The starting design is a 123-residue nanobody that sits against the strands and neighbouring loops of a bacterial cupin, using framework residues as well as all three CDRs. The structures and binding effects described here are all computed, and none has been measured.

Target sequence: MSESLHPIATKVVYEDDYVRVWHQQVPAGGRIERHLHEHDYFLVNVAGNGPLDVTFHEGTGGELGDAFTFEPQPGRSVFIPKGHMETAHNRGEEYRAVLVELKKPKDSPRT

Starting nanobody: EVQLLESGGGEVQPGGSLRLSCAASGFILSDDVVSWYRQAPGKQREWVSVIFPGGDTDYAESVKGRFTISRDNAKNTLYLQMSSLRAEDTAVYYCAKGTKVDLGGLRNKPDYWGQGTLVTVKP

Co-folded model of the target and the binder:
């Protein structure tokens, strides 16, 4: 049975043809429900150190494996390739992040 | 030295139950992300379930509601309680330990595996 998918983050705050920018806010003890990253993206950590318990479903983790604990560092960013079907659980204080989805290849012209 | 030793496999009728054990040494189970995997004949190894250091758990959709992962920290032993077993659950079951690797890409594939225990669900 297919599982319902949720948005990748809390709220879209900007979108054009090239990028979609999300704010993520996960309260203490909160969960990020099952979602699929259909675009490559940057994850920019804003607040909270986790830990976040992350599961990638249906073998979609690639080189990241199937399950791990992530400890965000506010002010740090990381590039994450598309394709992960993910759930996460925040075991720490409130976690806030910005996700920048790349809707087109990075070399695409912008006009 | 990290070692993982599975036991508890065997033959079972459809709808039956079985509990797998994984005795761990060389590390503390509750400090790490530990998982069960399985490999059916002719198929690639697939993830089954995980338990995290904080005690949270997760399951592959195919086993959710039928399998329960747990650990006994005093015995440093991981368990998989399997119920409502089906023919498709026939596989060699492995426990696995990942390492904490953060190479900018959040890499964390399991580095240590047990030798596996066979579960056969009779037709």
């Amino acid at each position: 049975m297919s599982e319902s998918l949720h948005p990748i983050a809390t709220k879209v705050v900007y979108e054009d043809d090239y990028v979609r920018v999300w704010h993520q806010q996960v309260p203490a003890g909160g969960r990020i429900e099952r979602h699929l990253h259909e675009h490559d993206y940057f994850l920019v950590n804003v607040a909270g150190n986790g830990p976040l318990d992350v599961t990638f479903h249906e073998g979609t983790g690639g080189e990241l494996g199937d399950a791990f604990t992530f400890e965000p560092q506010p002010g740090r960013s990381v590039f994450i390739p598309k394709g992960h079907m993910e759930t996460a659980h925040n075991r720490g204080e409130e976690y806030r992040a910005v996700l920048v989805e790349l809707k087109k290849p990075k070399d695409s012209p912008r006009t | 030295e990290v070692q993982l030793l599975e036991s508890g496999g065997g033959e079972v009728q459809p709808g039956g139950s079985l509990r797998l054990s994984c005795a761990a040494s060389g590390f503390i189970l509750s400090d790490d992300v530990v998982s069960w995997y399985r490999q059916a004949p002719g198929k690639q190894r697939e993830w089954v379930s995980v338990i995290f250091p904080g005690g949270d758990t997760d399951y592959a959709e195919s086993v959710k509601g039928r399998f329960t992962i747990s650990r006994d920290n005093a015995k440093n032993t991981l368990y998989l309680q399997m119920s409502s077993l089906r023919a498709e659950d026939t596989a060699v079951y492995y426990c696995a330990k990942g390492t904490k690797v953060d190479l900018g890409g959040l890499r964390n594939k399991p580095d240590y595996w047990g030798q596996g225990t066979l579960v056969t669900v009779k037709p």

Numbering runs sequentially along each chain, with no antibody scheme. The binder's V33, V50, F52 and N108 gather around target A67 and F68, while its Y37 and W47 meet target D66. In CDR2, D56 forms a salt bridge with target R31, and D58 hydrogen-bonds to target T55 and T87. Each trial makes its swaps in the baseline, meaning the best design so far.

Once G54Q/K109Y is made in trial 1, the binder is predicted to grip the target far more loosely than the starting design. Binder G54 only grazes target R91, and K109 lies against target E63. The variant cannot be placed reliably, so its contacts are unknown. Losing glycine's flexibility or a positive charge beside a glutamate could each matter.

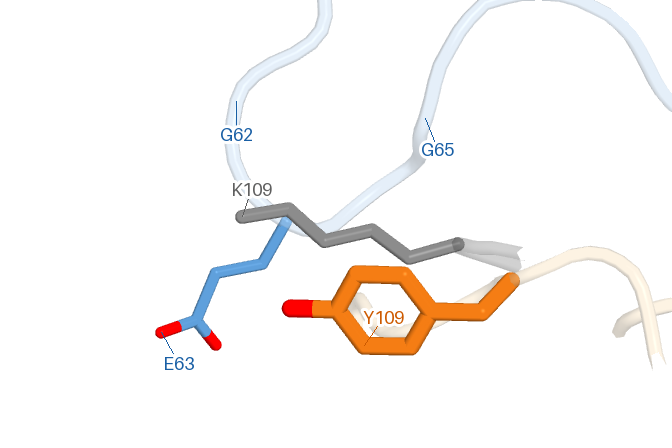
K109Y beside target G62, E63 and G65, with the old side chain in gray, the new one in orange and target residues in blue. In every panel, a dashed line is a polar contact in that particular model; the description keeps to bonds found in a majority of the models.

Trial 2 is L29V/N108F, and the computed verdict is destabilizing for binding. Binder L29 has no lasting target contact, whereas N108 hydrogen-bonds to the backbone of target A67 and rests on F68. A phenylalanine side chain cannot make that bond, but without a dependable model of the complex this explanation is tentative.

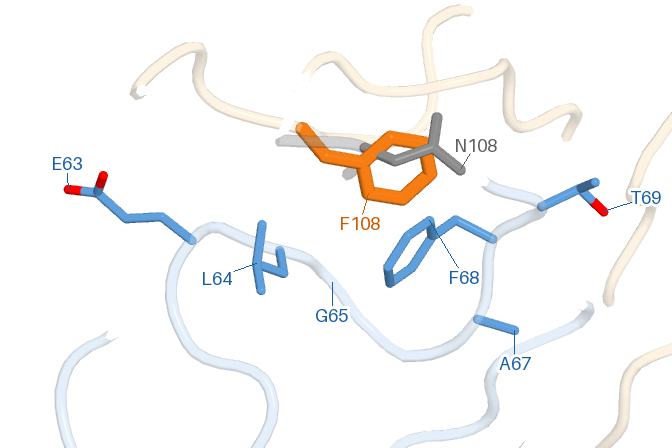
N108F with nearby target residues, including L64, A67 and F68.

Engineered into the baseline in trial 3, D58N/V101A greatly tightens predicted binding. Binder N58 keeps the hydrogen bond to target T55, gives up the one to T87 and now leans on H57. Where V101 had no consistent contact, A101 touches target F68 and makes a backbone hydrogen bond with T69. A neutral amide may suit this acidic target, and the smaller alanine may let CDR3 approach, though the effects cannot be separated. Both swaps are carried forward.

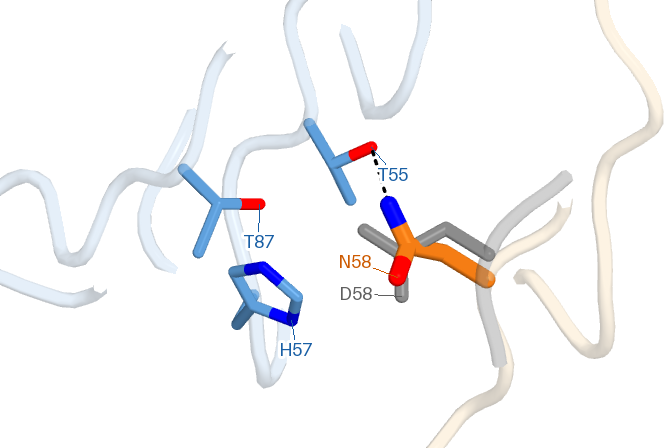
D58N among target T55, H57 and T87.

For the T99P/G105R variant in trial 4, the predicted strength of binding grows. Binder T99 just brushed target F68, G105 had no stable contact, and neither replacement has one. Binder K100 even loses its salt bridge to target E71, and A101 its backbone bond to T69. The contacts don't explain the gain, although proline might help shape the loop. Both swaps join the baseline.

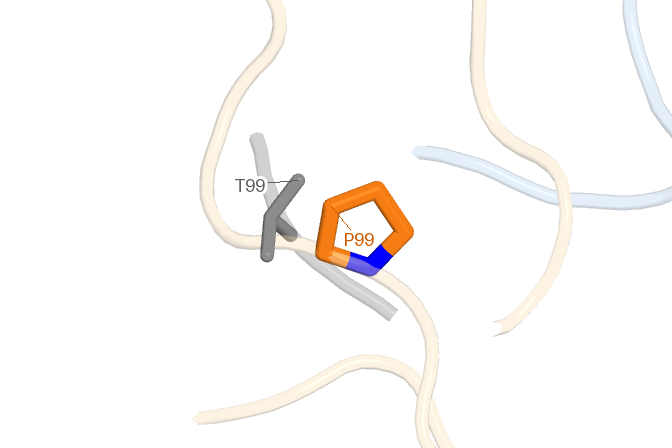
T99P, with no target residue near enough to be drawn.

With F52H/N108F in trial 5, the binder is expected to hold the target more loosely than the baseline does. Binder F52 lay against target D53, A67 and F68. H52 stays by D53, touches V54 and hydrogen-bonds to T55, but leaves A67 and F68. F108 keeps what N108 has in this baseline, a backbone bond to target L64 and contact with F68, so suspicion falls on the lost nonpolar packing at 52.

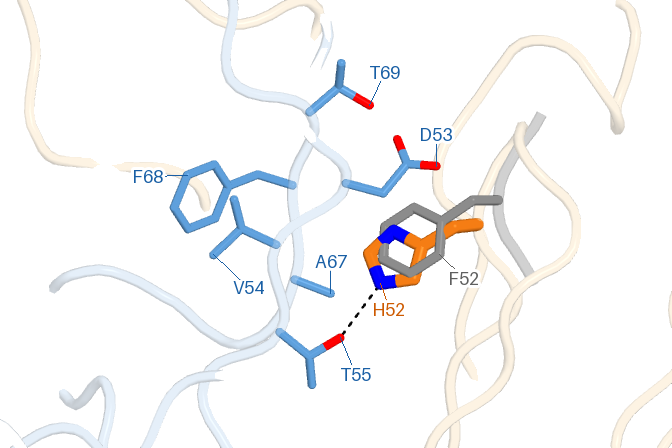
F52H between target D53 to T55 and A67 to T69.

Trial 6, F52L/D56G, is computed to be strongly destabilizing for binding. It removes both the binder's ring on target D53, A67 and F68 and its salt bridge to target R31. No trustworthy bound arrangement emerges, and either loss could be responsible.

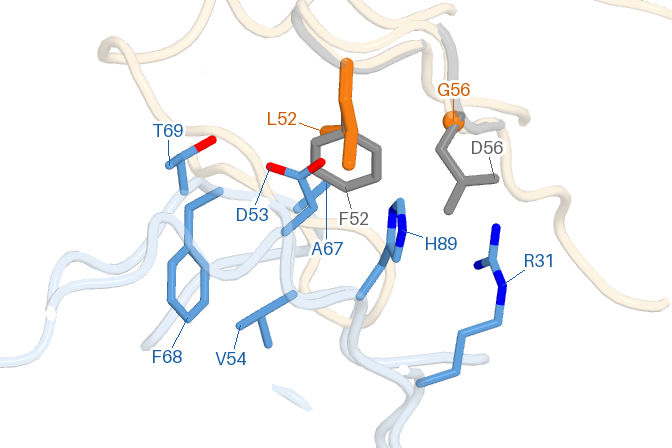
F52L/D56G laid onto the earlier design's pose, near target R31, D53, F68 and H89.

Built into the baseline in trial 7, N58Y/A101N greatly loosens modelled binding. Binder N58 fitted against target T55 and H57, while A101 by now only skims T69 and E71. Tyrosine may be too bulky for the asparagine's place, but the variant's position is too uncertain to tell.

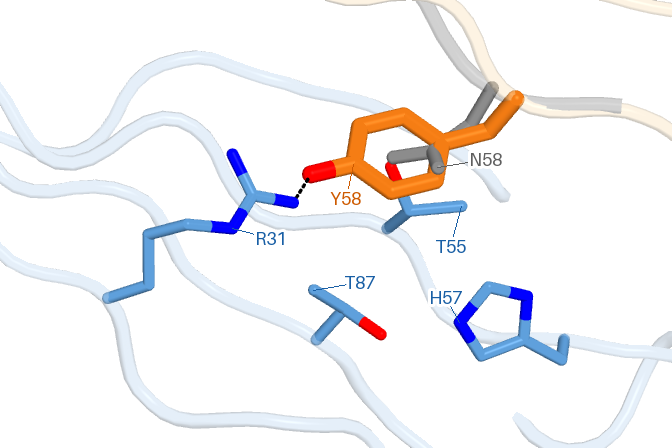
N58Y with target R31, T55, H57 and T87.

For Y59R/L106W in trial 8, predicted binding strength shrinks. Binder position 59 hardly reaches target H57 with either side chain. L106 sat on target F68, F70 and I80, whereas W106 spreads over L64 and V78 to P81, and binder N108 loses its backbone bond to L64. The larger ring may pull CDR3 out of position despite finding more surface to cover.

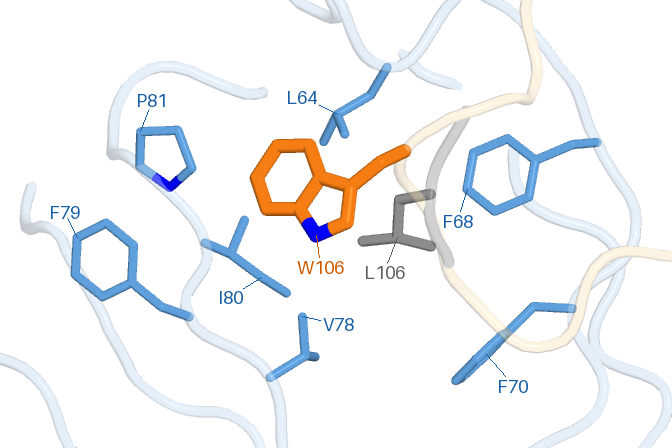
L106W with target L64, F68, F70 and V78 to P81.

Once D56S/N58D is made in trial 9, the modelled grip is far looser than the baseline's. Binder S56 trades the salt bridge with target R31 for a hydrogen bond to D53. D58 hydrogen-bonds to target T55 and H57 but no longer packs against H57, and binder N108 again loses its bond to target L64. Together with trial 3, this suggests a preference for the amide at 58, though the missing salt bridge could matter as much.

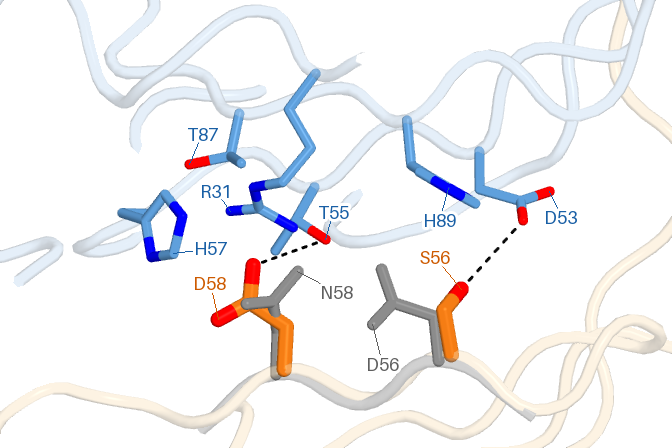
D56S/N58D near target R31, D53, T55 and H57.

Trial 10 is P53D/D102K, and the predicted verdict is strongly destabilizing. Binder P53 was in marginal contact with target T69 and R91. Its replacement gains a salt bridge to R91, but it and binder D56 both end up near the target's own D53, so repulsion may outweigh the gain. Binder position 102 merely goes from grazing target F70 to grazing E71.

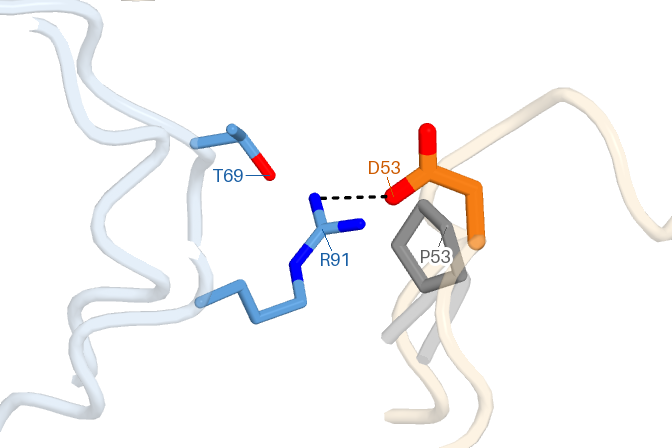
Binder P53D beside target T69 and R91.

Introduced in trial 11, V33I/N108V sharply weakens computed binding. Binder V33 rested on target A67 and F68, and N108 also touched F68 while bonding to the L64 backbone. Extra bulk at 33 or branching at 108 could disturb that fit, but there is no reliable complex to inspect.

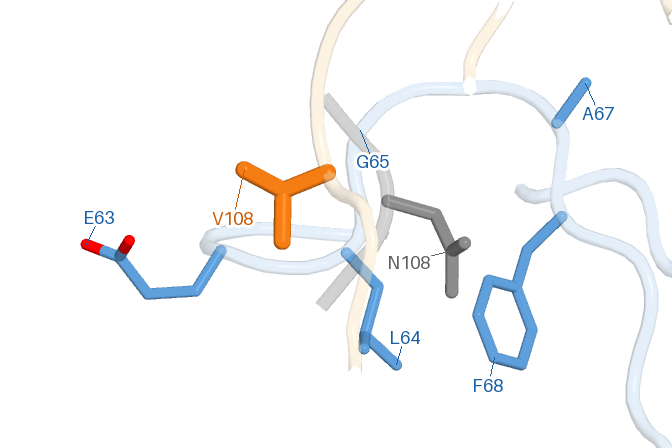
N108V near target E63 to G65, A67 and F68.

For N58L/Y59H in trial 12, expected binding strength falls steeply, and the binder finds no convincing placement. Leucine is about the size of the binder's N58 but cannot make its hydrogen bond to target T55. That seems the likelier cost, since binder Y59 scarcely reached target H57.

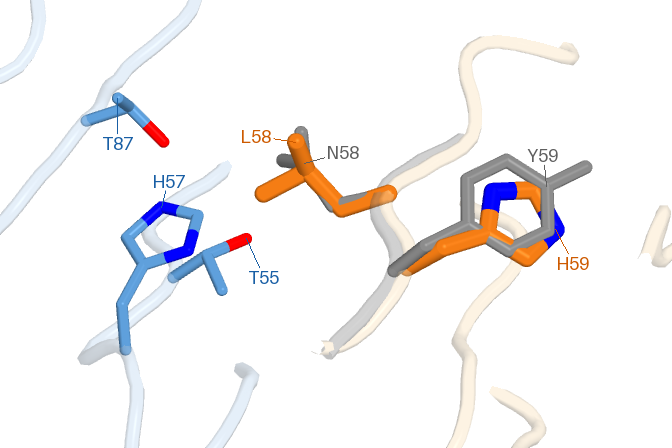
N58L/Y59H laid onto the earlier design's pose, with target T55, H57 and T87.

With L29V/N108F in trial 13, the binder is predicted to grip more tightly than the baseline. Position 29 still makes no regular contact. F108 keeps the backbone bond to target L64 and extends its packing from F68 alone to F56, L64 and F68, a hydrophobic cluster well suited to a ring. Binder L103 also reaches target V78, and D56 bonds to H89. The same pair lost in trial 2, so the swaps adopted since then appear to change how it is accommodated. Both are carried forward.

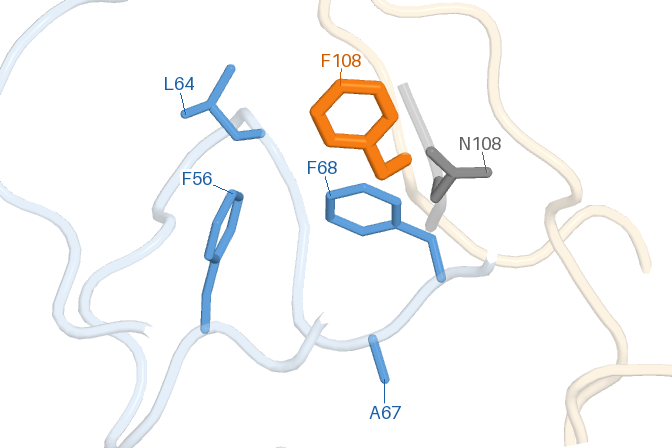
N108F with target F56, L64, A67 and F68.

Trial 14, P99R/F108V, is modelled as strongly destabilizing for binding. In the new baseline, binder P99 rests on target F68, which R99 only brushes. V108 still touches target L64 and F68 but loses F56 and the backbone bond. Both swaps thin the packing in this region, and both may contribute.

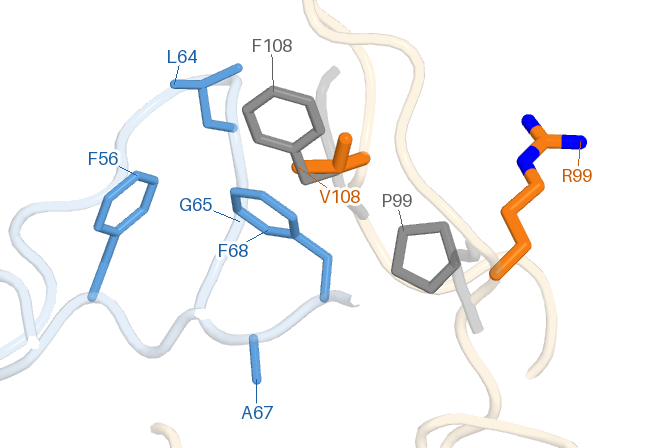
P99R/F108V with nearby target residues, including F56, L64 and F68.

Engineered into the baseline in trial 15, F52H/A101L greatly loosens predicted binding. Binder H52 again leaves target F68 for V54 and T55. L101 gains a backbone bond to target T69 but gives up the alanine's contact with F68. The added hydrogen bonds apparently do not repay the lost packing.

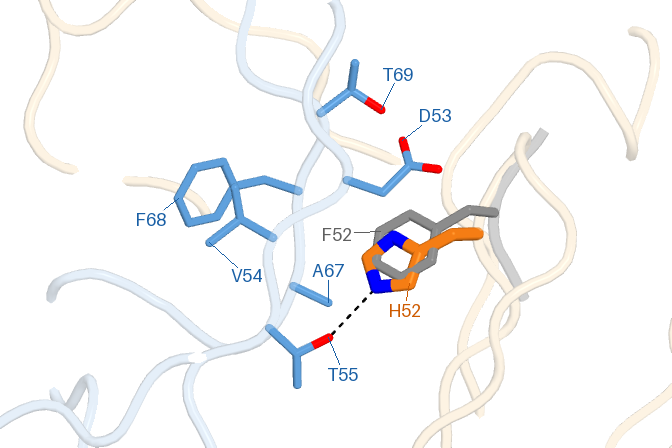
F52H with target residues including D53, V54, T55 and F68.

For V33T/F52H in trial 16, computed binding strength shrinks a great deal. Binder V33 lay on target F68 and T69, while T33 touches A67 and F68 and hydrogen-bonds to T69. H52 bonds to target T55 and the V54 backbone but once more abandons F68, and binder D56 loses its bond to H89. A more polar contact surface again looks like a poor exchange here.

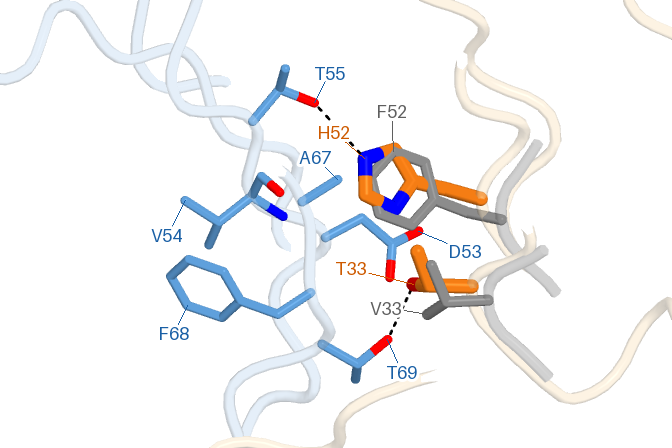
V33T/F52H beside target D53 to T55 and A67 to T69.

Once F52I/Y59D is made in trial 17, the expected grip is far looser than the baseline's. The binder loses its ring on target D53 and F68, and gains an acid where Y59 skimmed target E58. Poorer packing and charge repulsion are both plausible, but the binding mode is unresolved.

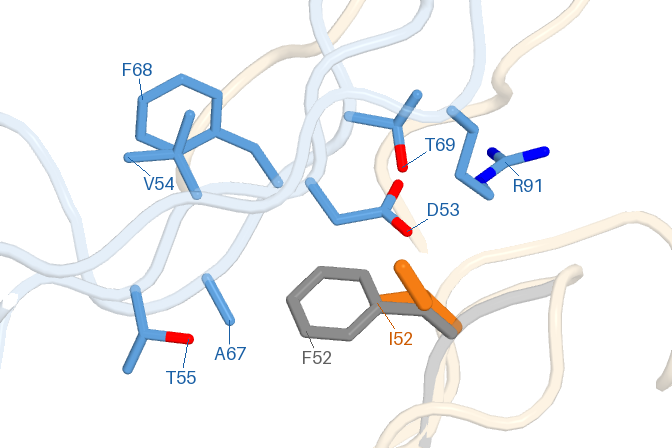
F52I laid onto the earlier design's pose, near target D53, A67, F68 and R91.

Trial 18 is D56W/N58A, with a computed verdict of strongly destabilizing. Tryptophan cannot replace the salt bridge from binder D56 to target R31, and alanine cannot supply the hydrogen bond from N58 to target T55. Those losses are a reasonable guess at the cause, as the variant yields no credible complex.

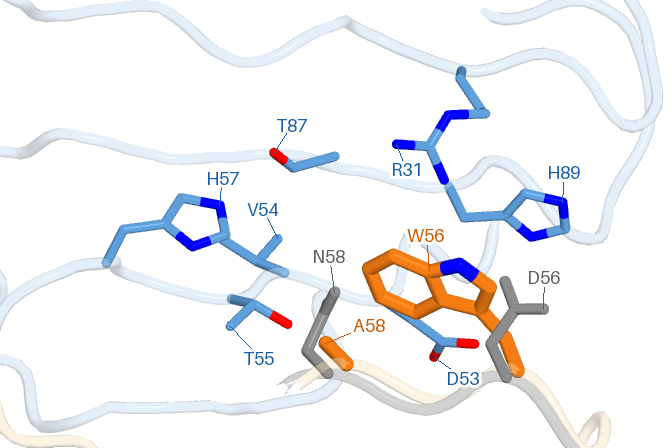
D56W/N58A near target R31, T55, H57 and H89.

The best design overall is the one from trial 13, carrying L29V/D58N/T99P/V101A/G105R/N108F. It is predicted to bind far better than the start, and its interface is modelled with confidence.

Final nanobody: EVQLLESGGGEVQPGGSLRLSCAASGFIVSDDVVSWYRQAPGKQREWVSVIFPGGDTNYAESVKGRFTISRDNAKNTLYLQMSSLRAEDTAVYYCAKGPKADLGRLRFKPDYWGQGTLVTVKP

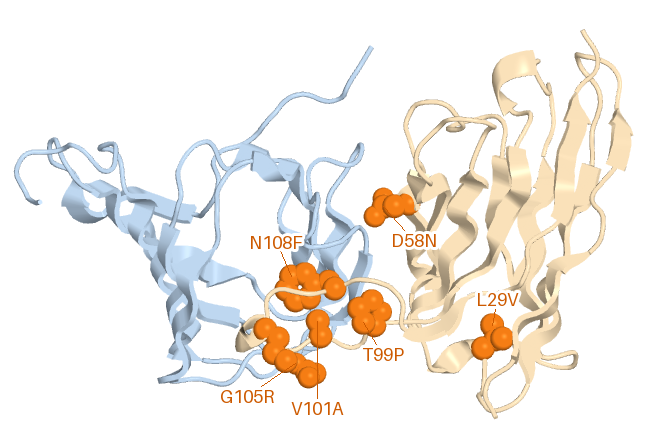
The whole final complex, with the target in pale blue, the binder in pale orange and side chains that differ from the start as orange spheres.

What the predictions favor against this target is nonpolar cover around its F68, supplied by binder V33, F52, P99, A101 and F108. Phenylalanine looks preferable at 52, since every variant with histidine, leucine or isoleucine there loses ground. At 108 a ring is favored in the setting where it also reaches target F56 and L64. Binder L103 and L106 extend the hydrophobic surface to target V78, while Y37 and W47, never varied, hold target D66.

Beside that patch, the predictions favor specific polar partners: an aspartate at binder 56 facing target R31 and H89, and a compact, neutral hydrogen-bonding side chain at 58 facing T55 and H57. They argue against another acid near target D53, tryptophan at binder 106, valine at 108, and hydrogen bonds gained at the expense of packing on F68. Because every swap came with a partner, these preferences are inferences, and a pair that fails on one baseline can be worth retrying on another.